Mutating a helical minibinder against a cupin type-2 domain-containing protein

The starting design is a 90-residue minibinder that lays two helices across an acidic, loop-rich surface of its target, a cupin type-2 domain-containing protein. Every structure and change in binding described here is computed rather than measured.

Target sequence: MEHFTIATVAEQSPDFRRVLWTGKHTQLVVMTIPSGGEIGEEVHEVDQILTFVSGVGKAIISGQTRKVAQGDLVVVPAGRKHNFLNDGPNPLVLYTVYGPPEHADGAVHKTKEEADAAEEAGQDEPPSA

Starting binder sequence: LSNGEKERIRKILERIAQALIGIKRTLRKIMIYLHDIAEELERQLVAAGRGNKEIQRNIREVEEALRITLREAQRVYAEIQRIMRMIKNL

On binder helix 1, I21, K24, R25 and R28 face target glutamates, I32 lies against target E41, E42 and V43, and H35, D36 and E39 gather around target K81. On helix 2, L70 and Q74 meet target E45, while Q81 rests on target S128. Each candidate is made from the best design so far, the incumbent, and compared with it.

1. The candidate is K24->E + R67->K. K24 forms a salt bridge with target E125, and R67 on helix 2 grazes target G79. The pair makes predicted binding much weaker. The variant cannot be placed reliably on the target. Repulsion between binder E24 and target E125 is a plausible cause, though that mutation is not tested alone.

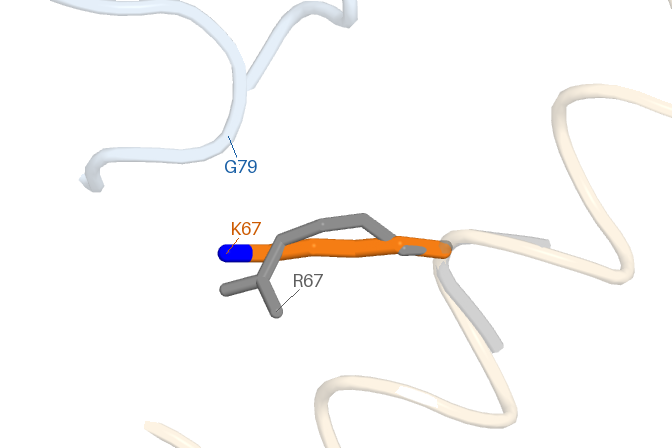
R67->K is shown near target G79 with the variant laid onto the starting pose, the old side chain in gray, the new in orange and the target in blue. The close-ups each come from a single predicted structure, whose polar contacts are dashed; only those that persist from model to model count as bonds in the text.

2. D36->N alters a helix 1 aspartate that pairs with target K81 but also sits near the negative charge of target E41. The variant's predicted affinity rises above the incumbent's. N36 hydrogen-bonds to target K81, and binder M31 gains contact with target V43. The neutral amide probably relieves repulsion while keeping a link to the lysine. This candidate becomes the incumbent.

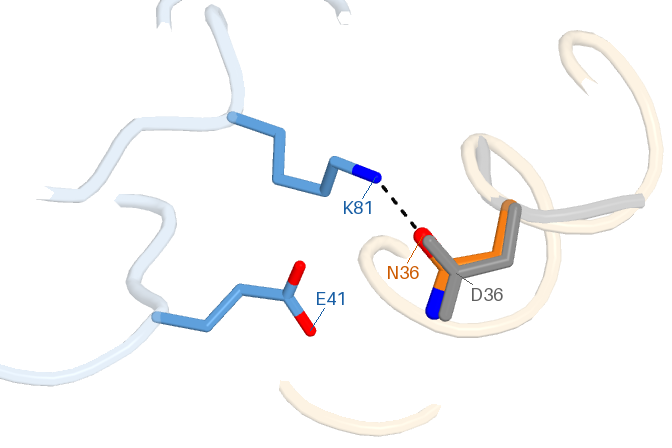
D36->N is shown with target E41 and K81.

3. H35->N replaces a helix 1 ring that lies against target K81. Relative to the incumbent, modelled binding deteriorates. N35 still touches that lysine and binder R28 gains a hydrogen bond to the target V43 backbone, but binder Q74 loses its bond to target E45. The smaller amide may cover the lysine less well.

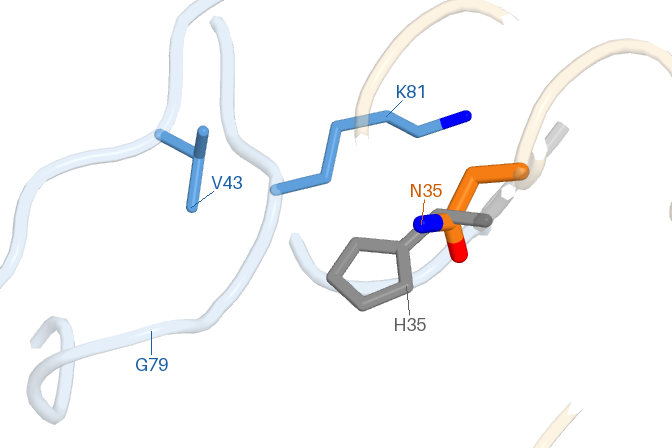
H35->N appears beside target V43, G79 and K81.

4. A65->K adds a positive charge at a helix 2 position with no lasting target contact. The mutation makes computed binding weaker. The lysine finds no steady partner either, so the contacts do not explain the result.

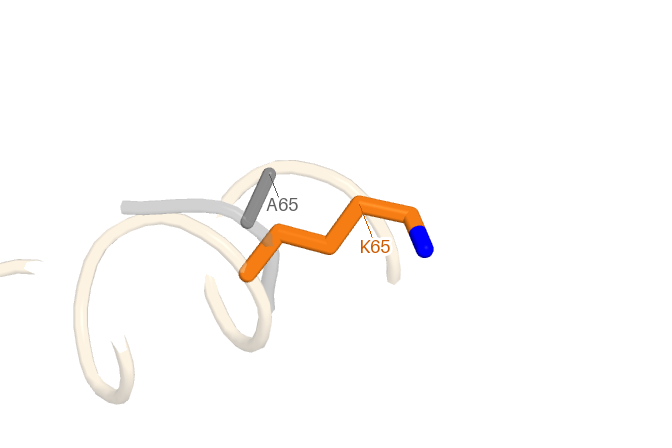
A65->K is shown with no target residue close enough to draw.

5. R25->N + E39->Y changes two helix 1 residues. R25 lies against target E119 and E120, hydrogen-bonding to the backbone of the first and forming a salt bridge with the second. E39 pairs with target K81 and bonds to the target G63 backbone. The variant's expected affinity sinks far below the incumbent's. Both replacements only brush the target, although binder R28 gains a salt bridge to target E119 and binder Y77 meets target E125. The lost polar bonds probably matter, but the two mutations' shares cannot be separated.

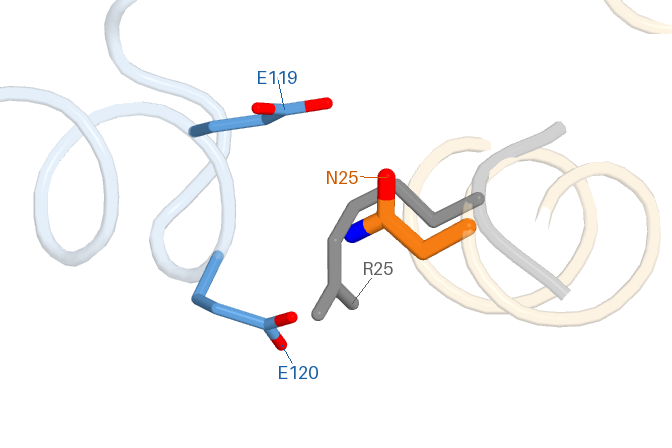
R25->N is shown with target E119 and E120.

6. R67->K now comes alone, at a position without steady target contact in the incumbent. Predicted binding deteriorates. K67 settles against target G79, and binder R28 bonds to the target V43 backbone. These added contacts leave the decline unexplained.

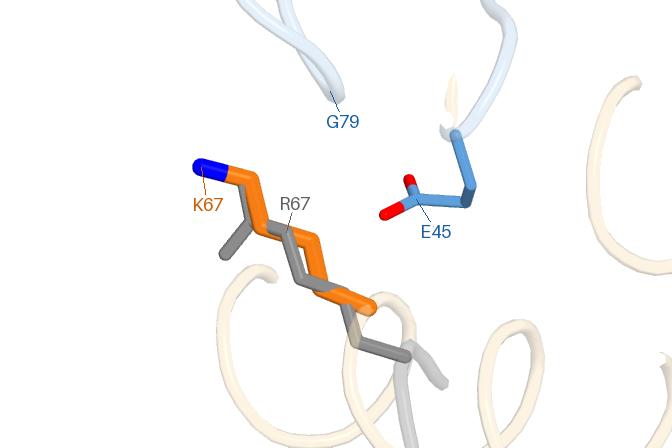
R67->K appears near target E45 and G79.

7. I21->M replaces a branched helix 1 side chain resting on target E125. The mutation makes modelled binding much weaker. Methionine touches the same glutamate, while binder Q74 loses its hydrogen bond to target E45. The stiffer isoleucine may seat the helix better than a flexible chain does.

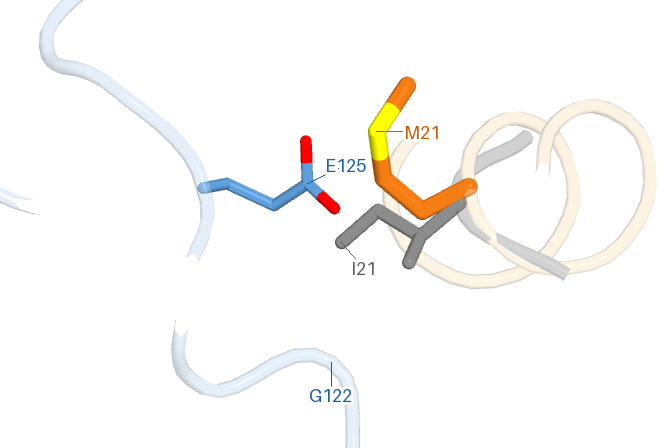
I21->M is shown with target G122 and E125.

8. L70->Y puts an aromatic ring where a helix 2 leucine meets target E45. The variant's computed affinity falls below the incumbent's. Y70 keeps that contact and binder R67 gains a salt bridge to target E45, but binder R28 and Q74 lose their bonds to it, and binder M31 leaves target V43. The larger ring seems to disturb the network around this glutamate.

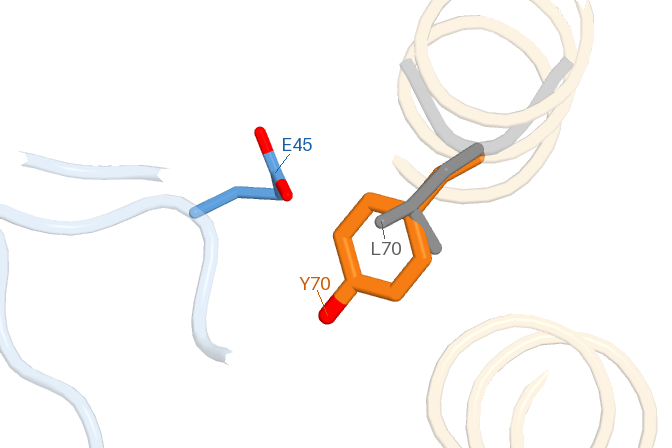
L70->Y appears beside target E45.

9. I21->H + E39->D alters the residue against target E125 and the one bonded to target G63 and K81. Relative to the incumbent, predicted binding deteriorates sharply. H21 hydrogen-bonds to target E125 and the target E119 backbone and touches target G122, while binder Y77 reaches target E125. D39 keeps the salt bridge but loses the backbone bond. Aspartate's shorter reach or the cost of burying a polar histidine could be responsible.

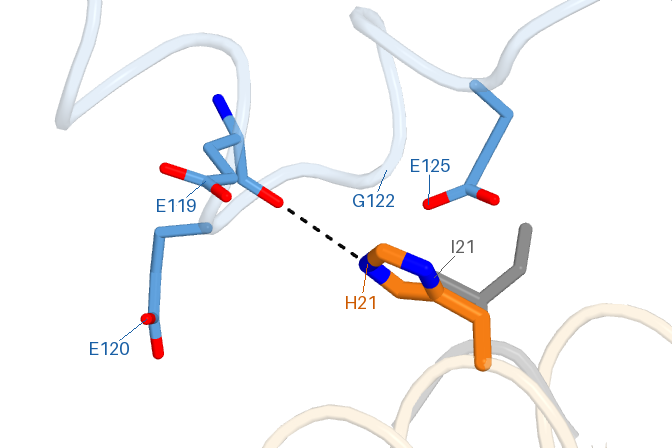
I21->H is shown among target E119, E120, G122 and E125.

10. E39->D + L70->F shortens the acid facing target G63 and K81 and enlarges the side chain on target E45. Together they make expected binding much weaker. No dependable bound arrangement emerges, so there are no new contacts to interpret. The result fits a preference for glutamate at 39 and leucine at 70 without isolating either.

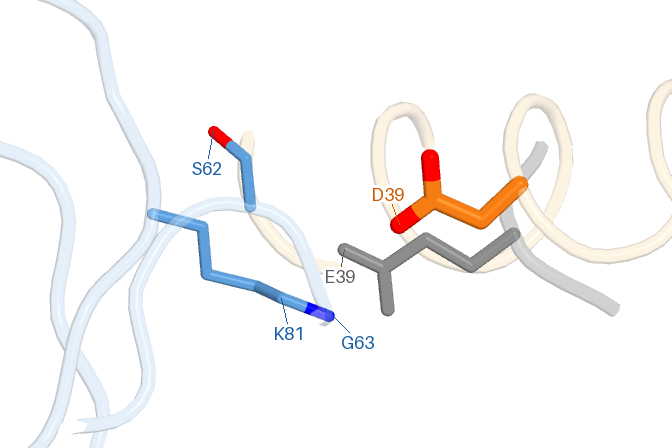
E39->D is shown with target S62, G63 and K81.

11. R67->D + L70->F replaces an arginine with no steady target partner and the leucine on target E45. The variant's predicted affinity drops far below the incumbent's. F70 lies against target E45 and D67 skims it, while hydrogen bonds from binder E39 to target G63 and binder Q74 to target E45 disappear. An acid near an acid and a bulky ring may both contribute.

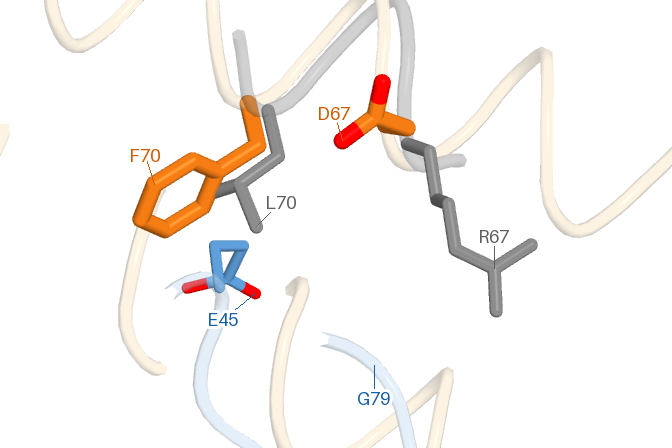
R67->D + L70->F appears with target E45 and G79.

12. R25->M + M84->K changes the arginine bonded to target E119 and E120 and a helix 2 methionine with no lasting target contact. Relative to the incumbent, modelled binding improves greatly. M25 rests on target E119, and K84 hydrogen-bonds to the target P126 backbone. Binder K24 gains packing and a salt bridge with target E45, and binder H35 bonds to the target G79 backbone. Binder I32 leaves target E41, and binder Q74 loses its bond to target E45. A new anchor and a reseated helix 1 may explain the gain, though neither mutation is isolated. Both carry forward into the new incumbent.

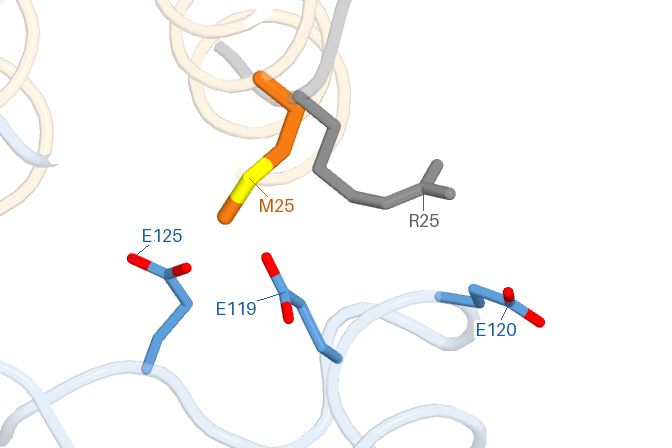
R25->M is shown with target E119, E120 and E125.

13. R85->L replaces a helix 2 arginine that brushes target S128 and A129. The mutation makes predicted binding little different, and the incumbent stays. Leucine only grazes target S128, suggesting that this peripheral position contributes little.

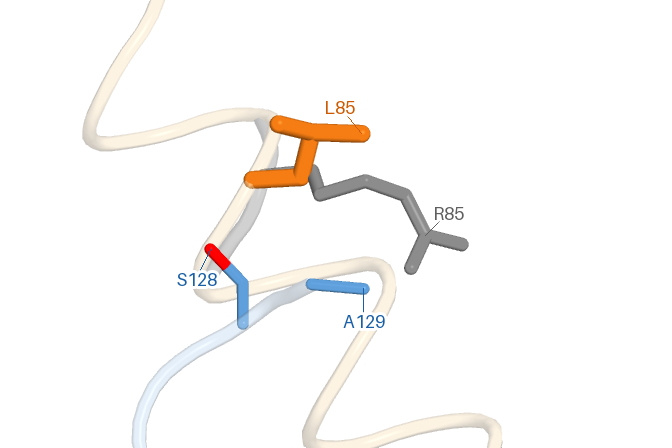
R85->L appears near target S128 and A129.

14. K88->Q neutralizes a helix 2 lysine in faint contact with target S128. The variant's computed affinity sinks far below the incumbent's. Q88 has no steady partner, binder K24 lets go of target E45, and binder H35 loses its bond to target G79. Binder I21, R28 and I32 gain contacts with target G122, V43 and E41, respectively. The lysine's charge may help orient the binder over this acidic surface from a distance.

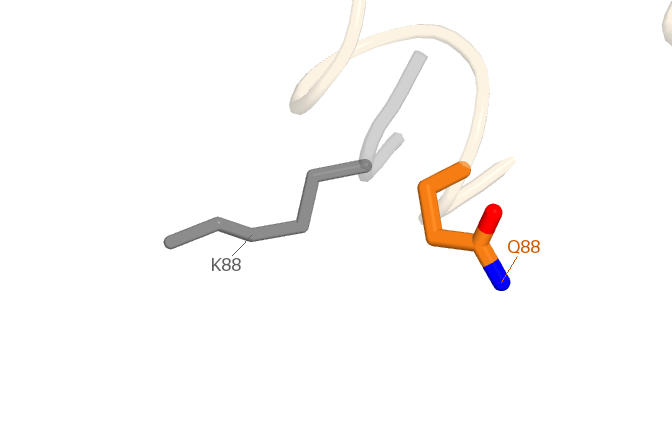
K88->Q is shown with the old binder laid onto the new pose and no target residue close enough to draw.

15. M25->R + A73->L restores arginine where methionine meets target E119 and enlarges a helix 2 alanine lying on target E45. Expected binding persists essentially unchanged, so the incumbent is kept. R25 only skims target E119, E120 and G122. L73 stays on target E45, binder K24 loses its salt bridge there, and binder M31 reaches target G79. This hints that methionine at 25 is dispensable once K84 is present, although the two mutations could be offsetting each other.

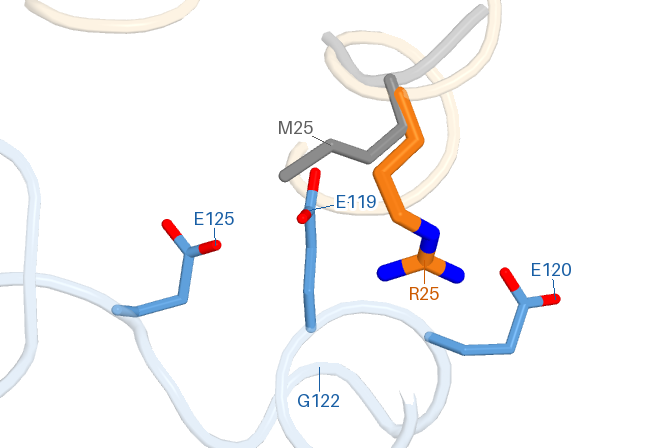
M25->R is shown among target E119, E120, G122 and E125.

16. A73->H puts a polar ring in place of the alanine on target E45. The mutation makes predicted binding much weaker. H73 touches target H44 and E45 and hydrogen-bonds to the latter, and binder R28 pairs with target E119. However, binder K24 loses target E45 and binder Q81 leaves target S128. Leucine at 73 also came with loss of the K24 salt bridge, so histidine's shape or polarity probably adds a cost of its own.

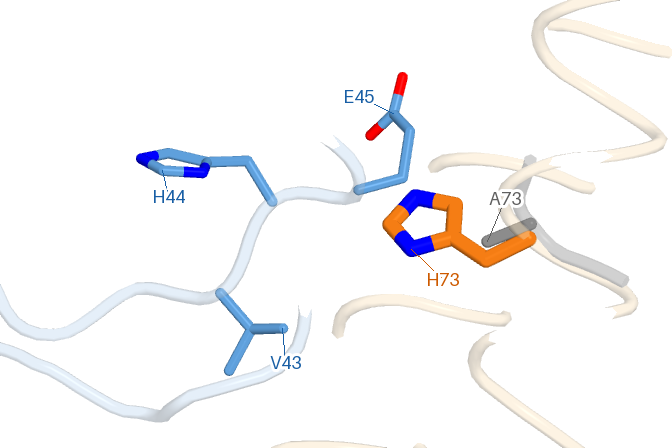
A73->H appears beside target V43, H44 and E45.

17. I80->V trims a helix 2 side chain that just reaches target E125. The variant's modelled affinity falls far below the incumbent's. Valine makes no lasting target contact, and binder K24 and H35 lose their links to target E45 and G79. Binder I21, M25 and R28 gain contacts with target G122, E120 and V43, respectively. Isoleucine's extra carbon may support the packing that positions helix 1.

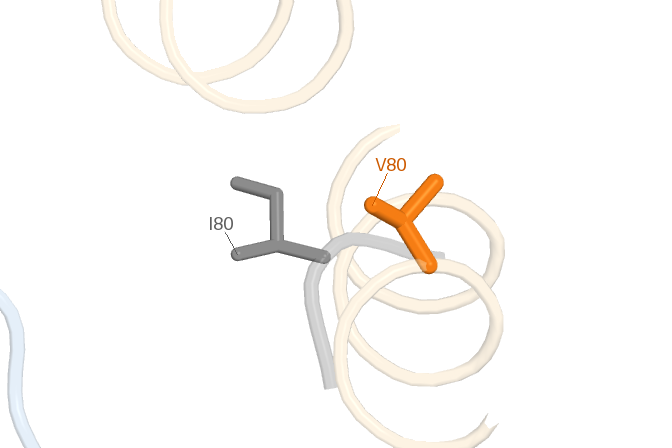
I80->V is shown with the old binder laid onto the new pose and no target residue near enough to draw.

The best design overall carries R25->M + D36->N + M84->K. It is predicted to bind far better than the starting design, and its interface is modelled with confidence.

Final binder sequence: LSNGEKERIRKILERIAQALIGIKMTLRKIMIYLHNIAEELERQLVAAGRGNKEIQRNIREVEEALRITLREAQRVYAEIQRIKRMIKNL

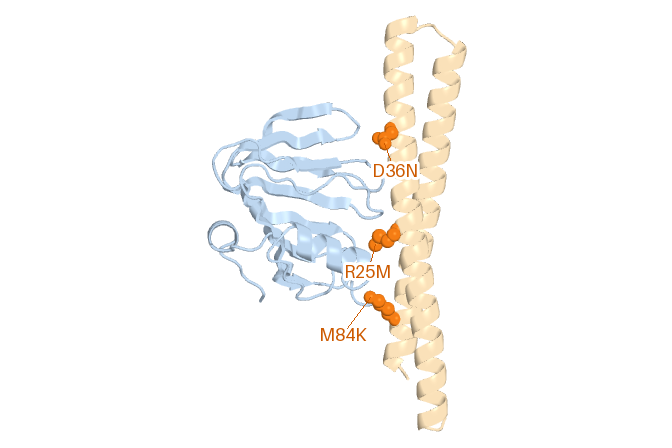
The final complex shows the target in pale blue and the binder in pale orange, with R25->M + D36->N + M84->K as orange spheres.

The predictions favor positive side chains placed to meet the target's glutamates: binder K24 between target E45 and E125, and binder R28 between target E45 and E102. Around target K81 they favor a histidine ring at binder 35, a neutral amide at 36 and a glutamate at 39, long enough to reach the target G63 backbone too. Nonpolar binder I21, M25, M31 and I32 supply packing along helix 1.

On helix 2, the favored design surrounds target E45 with binder L70, A73, Q74 and Y77, the tyrosine also lying against target V46, P100 and P126. Binder Q81 and K84 hydrogen-bond to the backbone of the target's tail. Binder I80 and K88 are worth keeping despite their faint contacts, whereas position 85 tolerates leucine.

The predictions disfavor acids beside target glutamates, aromatic rings at binder 70, histidine at 73 and methionine at 21. Nor do they reward positive charge everywhere, as lysine at 65 shows, or an extra hydrogen bond that comes at the expense of the network around target E45.